Student: The target is a Rieske 2Fe-2S domain-containing protein from Thiomicrorhabdus: MNRRELLKACGMGVAASFVPQFLVHASEIAFPKSLLTKEDGSPLRSKDIQVKTEYQFPYPYKSTPCFLIDMGAPLKQAELSEENGSKYKWLGGSGPHQSVVAFLAICPHQLQYPNKNFSMINFNPKHSDVAEGPGMITCCAHNSVYDPTKGGKVMKGPATNPLTAVKLEYNAAKDEYWAVALYGHDLVADFFKAYKRDLKKEYGRSGYKEMSSDKTAVVLGKSVSAMKNLC

The starting binder is a nanobody: QVQLQESGGGLVQAGGSLRLSCAASGITGLVLMLAWYRQTPGKQRERIAIIAYKSDPYYVDSVKGRFTISRDDAKNTMYLQMNSLIPEDTAVYYCNLKTVLGDTASDFWGRGTQVTVSS

Co-folded model of the target and the binder:
Amino acid sequence: MNRRELLKACGMGVAASFVPQFLVHASEIAFPKSLLTKEDGSPLRSKDIQVKTEYQFPYPYKSTPCFLIDMGAPLKQAELSEENGSKYKWLGGSGPHQSVVAFLAICPHQLQYPNKNFSMINFNPKHSDVAEGPGMITCCAHNSVYDPTKGGKVMKGPATNPLTAVKLEYNAAKDEYWAVALYGHDLVADFFKAYKRDLKKEYGRSGYKEMSSDKTAVVLGKSVSAMKNLC
Amino acid sequence: QVQLQESGGGLVQAGGSLRLSCAASGITGLVLMLAWYRQTPGKQRERIAIIAYKSDPYYVDSVKGRFTISRDDAKNTMYLQMNSLIPEDTAVYYCNLKTVLGDTASDFWGRGTQVTVSS
Repeated sequence: MNRRELLKACGMGVAASFVPQFLVHASEIAFPKSLLTKEDGSPLRSKDIQVKTEYQFPYPYKSTPCFLIDMGAPLKQAELSEENGSKYKWLGGSGPHQSVVAFLAICPHQLQYPNKNFSMINFNPKHSDVAEGPGMITCCAHNSVYDPTKGGKVMKGPATNPLTAVKLEYNAAKDEYWAVALYGHDLVADFFKAYKRDLKKEYGRSGYKEMSSDKTAVVLGKSVSAMKNLC
Repeated sequence: QVQLQESGGGLVQAGGSLRLSCAASGITGLVLMLAWYRQTPGKQRERIAIIAYKSDPYYVDSVKGRFTISRDDAKNTMYLQMNSLIPEDTAVYYCNLKTVLGDTASDFWGRGTQVTVSS
């Protein structure tokens, strides 16, 4: 199912004969909602998320990794630009303190991502030689640096697009986090094309394009790849 | 057992060129990174060029545009083409290979080859 067909199935857009009018942000793609859970399947609560700690979950596909990070301070909306000049509004932090962020864990430069064997893209809570400060997402393949407090904005390196944002809906009454959309830079089709053989090996011939279920488990990022922080 | 052997070093005048080779044998597992490092006396090794898995090469600013890293998978050999050499490029050059097999990452180094650039 391509992005446009899924958007018609999942979003406000009814199958209209005109240009879709239903999107709040032109760069947003709605997907089936997925409750973020602990590994035992129970809902992930705000207390379960350690500050400045990299967590990962698959969304909207089983093969598309996402970061989940509590940055420990409230984060306001910001305007971001893609390489092509398109602008979009990053929605800021989620959760009871507006401090929880989520992004695709896929480097927009050349699509490095955490697989079961290794990862070159990581959250670094402390200072690193690649980043000029703590609390950055870095991809060491080409030393691209992204600021999670600024919506995944590129701070350094050859990357020209921000990290793709995951839209989280927070239910305050239940203290629940739901992944509901991707927005910003759209790279999923490019990711599937670039890593088709690798993804088939990891998820099976047809499995890598399967959608995440109505629940997706959040795990510590350090547990995902055999070799974390490769470079 | 992985073994790396550098060759192609030597003495060259400023403005000249050299091509370094790194022959690898005994590779097991998935190759994650191939890199060239250099070291001058009294300093730490500096990584100057890398090829990471499924990525274009990356170069530090001091060599970008002058040096080219490449590989020949059929020969299990990595190369460093060094053009427009300057005396500051004088160093011992090392090749480095990182692999993963299962949950184990491994880091392999060559013995190094001397490059000396005279003015």

How does it sit?

Tutor: All structures and binding outcomes here are computed predictions, not measurements. Numbering runs sequentially along each chain rather than following an antibody scheme.

The binder meets mostly target loops, largely through CDR2. Its Tyr53 and Lys54 reach the target's helical Asp198, Ser55 hydrogen-bonds to target Gln112, Asp56 to target Gln110 and His142, and Tyr58 to target Asn143. In CDR1, Leu30 and Leu32 lie against target Phe118, while Ala105 in CDR3 touches target Met227.

Student: What does Y53N do in the binder's CDR2?

Tutor: The predicted effect is strongly negative. Tyr53 rests against target Phe118 and hydrogen-bonds to Asp198 and, through a backbone bond, Gln112. With asparagine, no reliable pose emerges, perhaps because it is too short to reach Asp198.

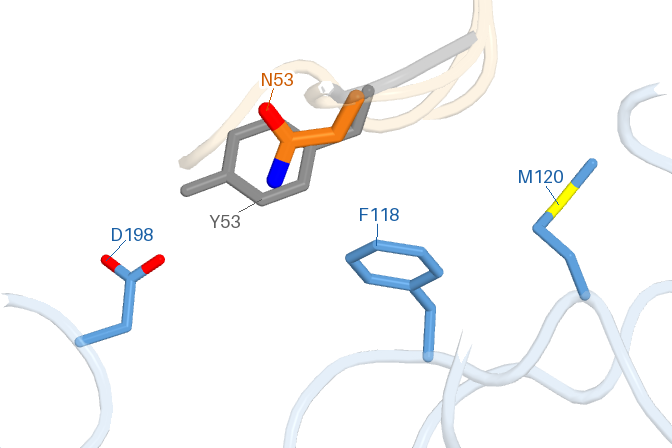
Y53N near target Phe118, Met120 and Asp198, with the old side chain gray, the new one orange and target residues blue. These views use one predicted model apiece and draw its polar contacts as dashes; some don't hold up in repeat predictions, and the text doesn't count them.

Student: And A105W, in CDR3?

Tutor: The predicted effect is essentially neutral. Alanine touches target Met227, and tryptophan adds Ala226. There seems to be room for bulk but no reward for it, so we keep the starting design as the baseline.

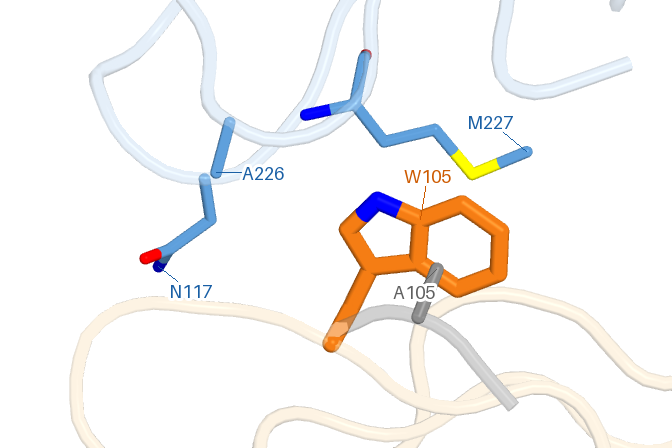
A105W beside target Asn117, Ala226 and Met227.

Student: What about P57R+D103G?

Tutor: Together they have a large negative predicted effect, leaving no dependable pose. Binder Pro57 only grazes target His142, as Asp103 does target Ala226. Removing proline and adding glycine could loosen CDR2 and CDR3, but their effects can't be separated.

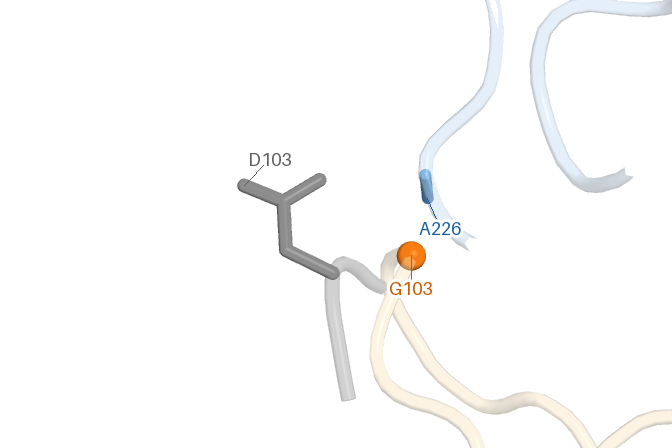
D103G overlaid on the baseline pose, near target Ala226.

Student: How does Y53R fare?

Tutor: Its predicted effect is positive, and it becomes the baseline. Arginine keeps the backbone bond to target Gln112, gives up tyrosine's packing on Phe118, and forms a salt bridge with Asp198. Binder Lys54 loses its own bridge to Asp198, while binder Asp103 gains one to target Lys116. A long, positively charged side chain plausibly suits that acid better than tyrosine or the short asparagine.

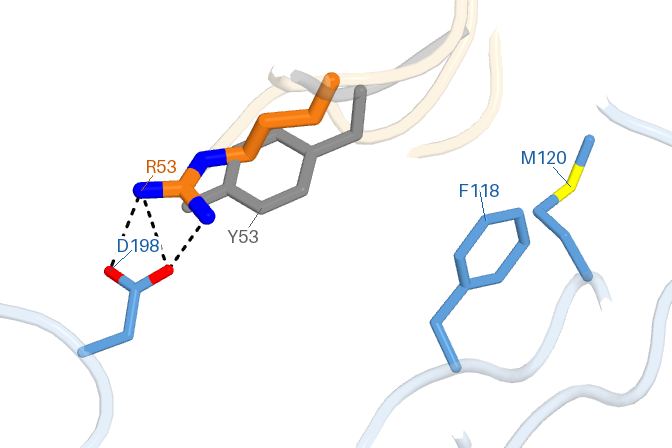
Y53R with target Phe118, Met120 and Asp198.

Student: What happens with D107Y in CDR3?

Tutor: The prediction is sharply negative, with no credible pose. Binder Asp107 only brushes target Met227, so its contacts don't explain this. The ring may not fit, or the aspartate may support the loop's shape.

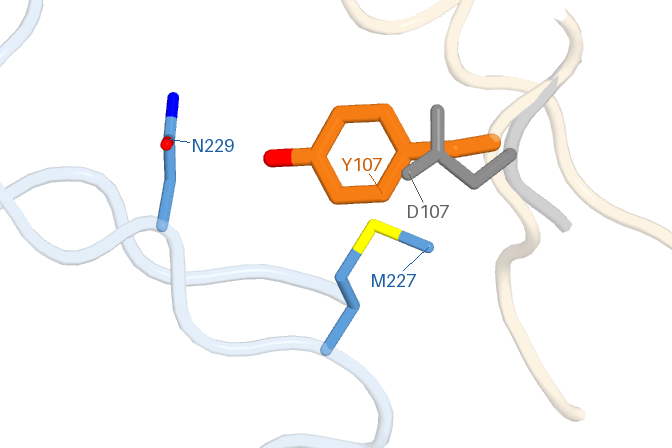
D107Y overlaid on the baseline pose, near target Met227 and Asn229.

Student: And A105G?

Tutor: That has a negative predicted effect. In this baseline, Ala105 sits against target Ala226 and Met227, which glycine hardly reaches. The binder's Asp103 bridge to Lys116 also goes, while its Lys54 bridge to Asp198 returns. Since tryptophan was tolerated earlier, the position may need at least a methyl group, for packing or to steady the loop.

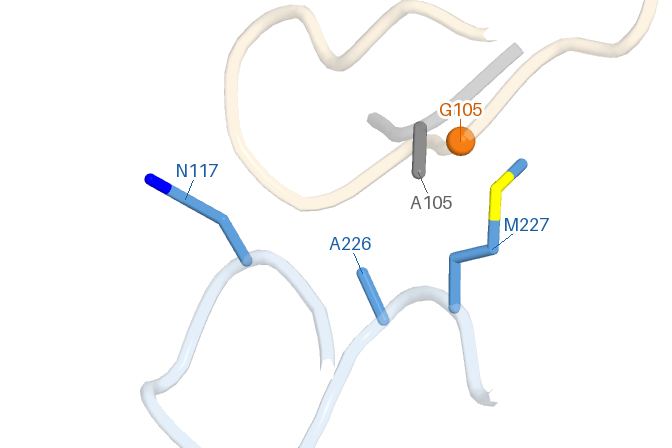
A105G beside target Asn117, Ala226 and Met227.

Student: What comes of M33R+Y58F?

Tutor: A strongly negative predicted effect, and no trustworthy pose. Met33 in CDR1 skims target Phe118 and Asn229. Tyr58 lies against target Ala141, His142 and Asn143, hydrogen-bonding to the last. Phenylalanine lacks the hydroxyl and arginine brings a charge, and either could be responsible.

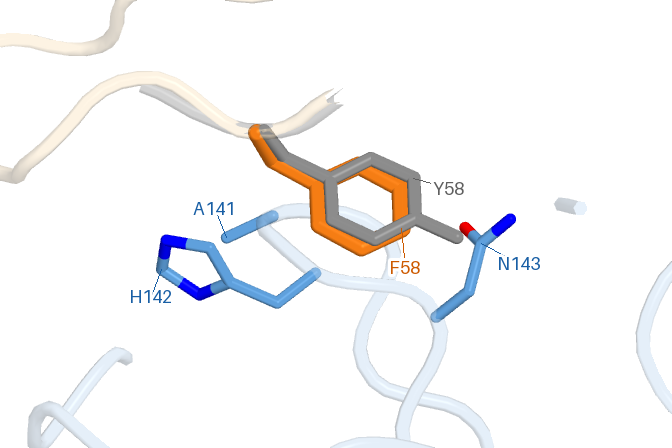
Y58F overlaid on the baseline pose, with target Ala141, His142 and Asn143.

Student: What does D56N do?

Tutor: It comes out heavily negative in the prediction, with no settled pose. Binder Asp56 packs against and hydrogen-bonds to target Gln110, and makes backbone bonds with Gln110 and His142. Asparagine is nearly the same size but is neutral and swaps an acceptor for a donor, which suggests the carboxylate matters.

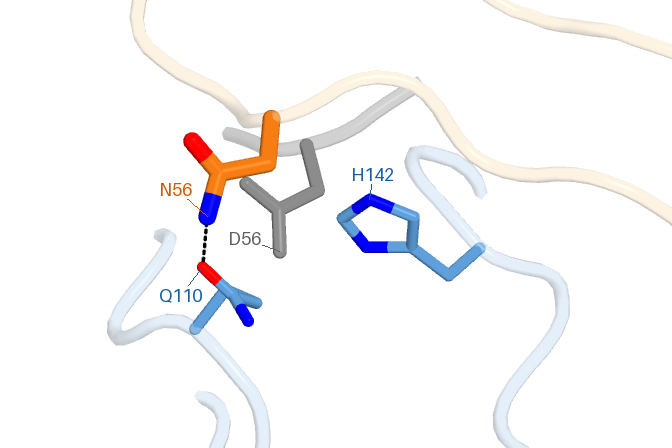
D56N with target Gln110 and His142.

Student: And S55R+S106L?

Tutor: Their predicted effect is strongly negative, and the pose becomes uncertain. Binder Ser55 hydrogen-bonds to target Gln112, while Ser106 in CDR3 has only slight contact with target Met227. Arginine may crowd the serine's site, though leucine could contribute too.

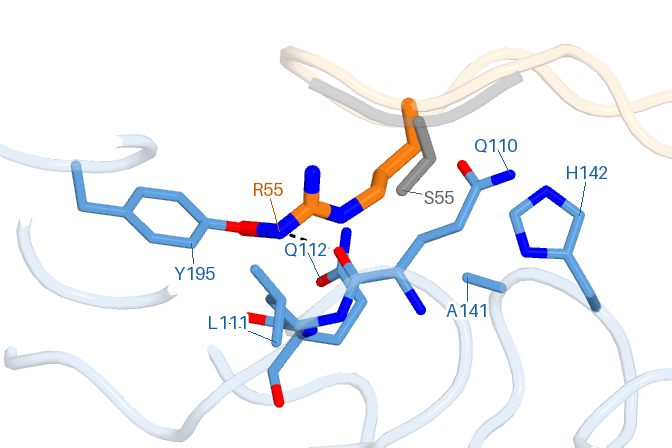
S55R among target Gln110, Leu111, Gln112, Ala141, His142 and Tyr195.

Student: How about M33Y?

Tutor: The predicted effect is large and negative, without a reliable pose. Binder Met33 scarcely meets target Phe118 and Asn229, so lost contacts explain little. A rigid ring might not fit where flexible methionine does.

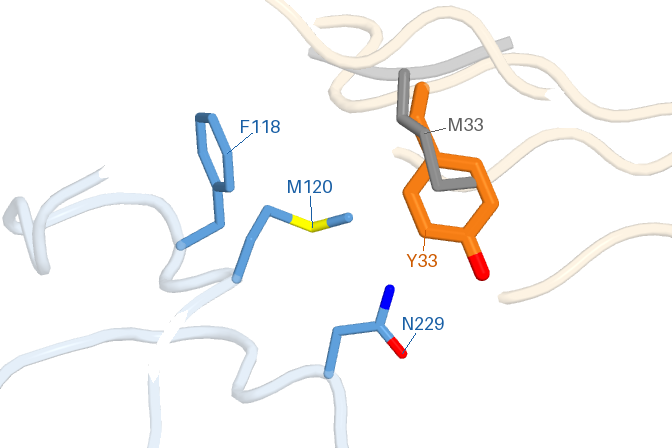
M33Y near target Phe118, Met120 and Asn229.

Student: What about L32E in CDR1?

Tutor: Here the predicted effect is positive, so the baseline now carries L32E+Y53R. Glutamate lies against target Phe118 just as leucine does, so the contacts don't account for the gain. Its methylenes may preserve the packing while its charged tip suits polar surroundings.

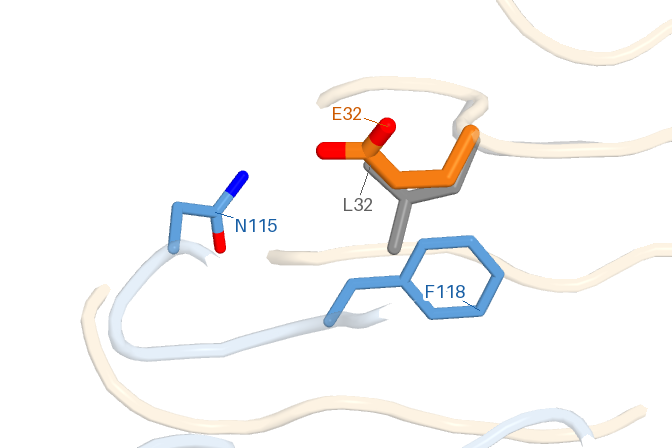
L32E with target Asn115 and Phe118.

Student: And D56E?

Tutor: The prediction turns strongly negative. Glutamate still touches target Gln110 and keeps the backbone bond to His142, but loses the hydrogen bonds to Gln110. Binder Arg53 also loses its backbone bond to target Gln112, and binder Lys98 shifts from target Phe118 to Leu230. Other gains, including a Lys54 bridge to target Asp198, don't compensate. Taken with D56N, this suggests the site needs both aspartate's charge and its length.

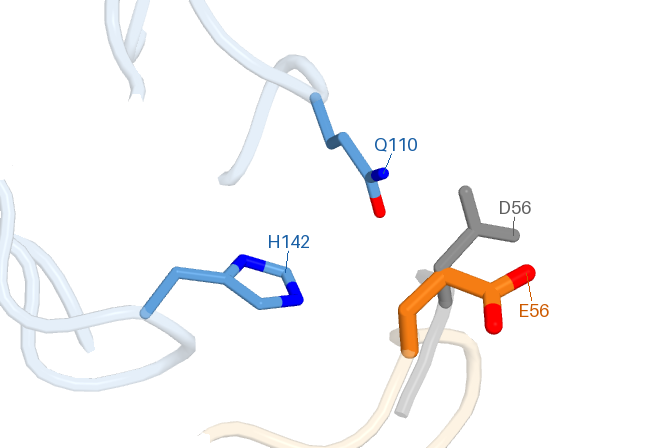
D56E with target Gln110 and His142.

Student: What does Y58M+S106L give?

Tutor: A large negative predicted effect. Methionine covers target Ala141, His142 and Asn143 but loses tyrosine's hydrogen bond to Asn143, and the binder's framework Arg47 loses its bond there too. Leu106, like serine, only grazes target Met227. The lost bonds are a plausible cause, but this pair doesn't isolate them.

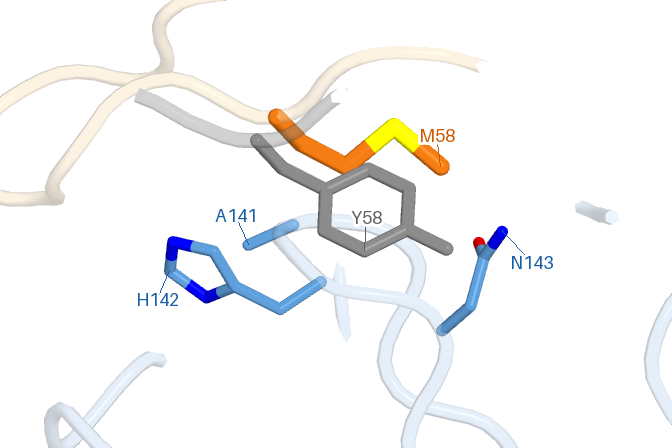
Y58M with target Ala141, His142 and Asn143.

Student: And Y58N on its own?

Tutor: Its predicted effect is also strongly negative. Asparagine touches only target His142, and the bonds to Asn143 from both binder position 58 and Arg47 disappear. Polarity without tyrosine's reach seems insufficient.

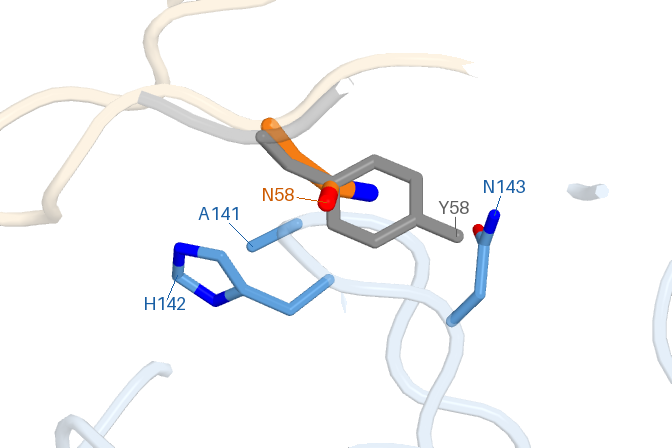
Y58N with target Ala141, His142 and Asn143.

Student: What of Y58E?

Tutor: The predicted effect is steeply negative, with no convincing pose. Glutamate can accept hydrogen bonds but has no ring to lay against target His142. The variants at this position suggest that tyrosine's ring and hydroxyl work together.

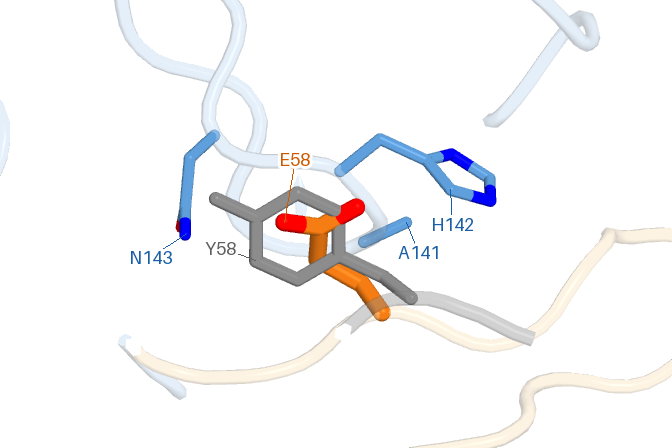
Y58E with target Ala141, His142 and Asn143.

Student: How does G29S+L30E do in CDR1?

Tutor: The pair has a positive predicted effect and joins the baseline. Neither position holds a steady target contact in the preceding baseline or in the variant. The contacts change in CDR3: Val100 gains target Phe118, Ala105 trades target Met227 for Asn117 and Phe118, and Asp103 loses its bridge to Lys116. The benefit is probably indirect, and neither substitution can take the credit alone.

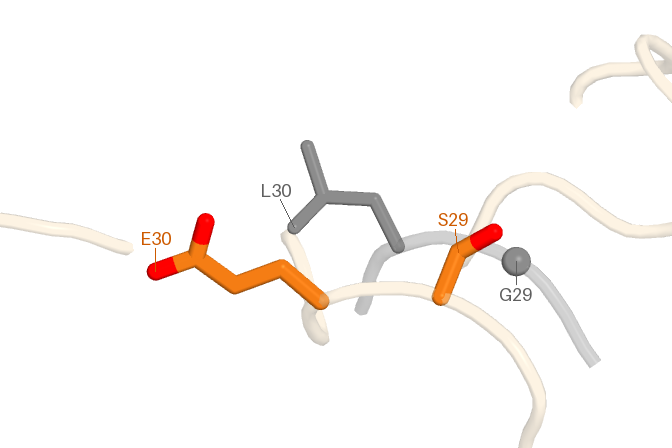
G29S+L30E, with no target residue close enough to be drawn.

Student: And E32I?

Tutor: The predicted effect is strongly negative. Isoleucine keeps target Phe118 and adds Leu230, but binder Arg47 loses its hydrogen bonds to target Asn143 and the Cys140 backbone, and binder Lys98 moves off Phe118. The extra hydrophobic contact may shift the pose at the expense of those bonds. Glutamate outperforms both leucine and isoleucine here.

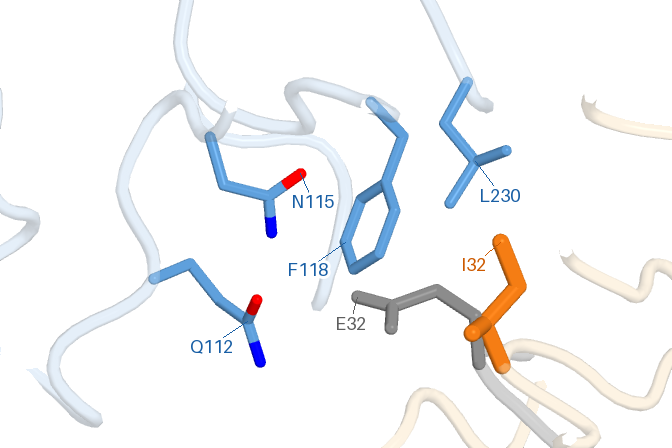
E32I with target Gln112, Asn115, Phe118 and Leu230.

Student: Which design is best overall?

Tutor: The one carrying G29S+L30E+L32E+Y53R, which has a confidently modelled interface and far better predicted binding than the start: QVQLQESGGGLVQAGGSLRLSCAASGITSEVEMLAWYRQTPGKQRERIAIIARKSDPYYVDSVKGRFTISRDDAKNTMYLQMNSLIPEDTAVYYCNLKTVLGDTASDFWGRGTQVTVSS

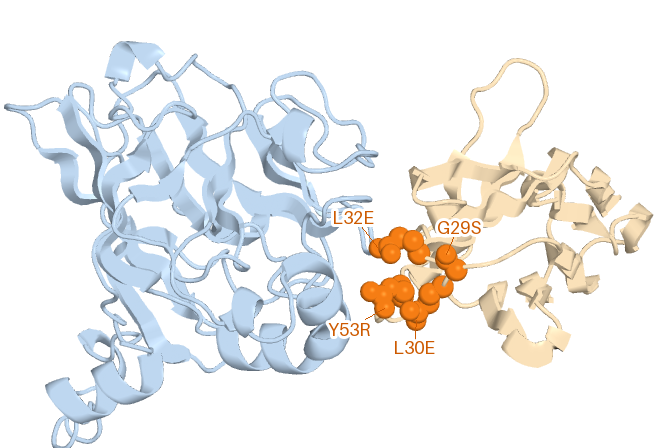
The final complex, with the target pale blue, the binder pale orange and side chains that differ from the start as orange spheres.

Student: So what does this target want from a binder?

Tutor: The predictions favor a precise polar fit in CDR2: a long, positive Arg53 facing target Asp198, a short, acidic Asp56 at target Gln110 and His142, and Tyr58 against target His142, sharing Asn143 with framework Arg47. Binder Ser55 bonds to target Gln112, though it was never changed alone, and Lys54 meets target Ala194 and Tyr195.

Target Phe118 is covered by binder Glu32, Lys98, Val100 and Ala105. The predictions prefer glutamate to a branched hydrophobic residue at 32, and favor Ser29 and Glu30 as a pair. They argue against shortening 53 or 58, neutralizing or lengthening Asp56, glycine at 105, and tyrosine at 33 or 107. Added packing appears to be worth little when it costs the hydrogen bonds to target Gln110 or Asn143.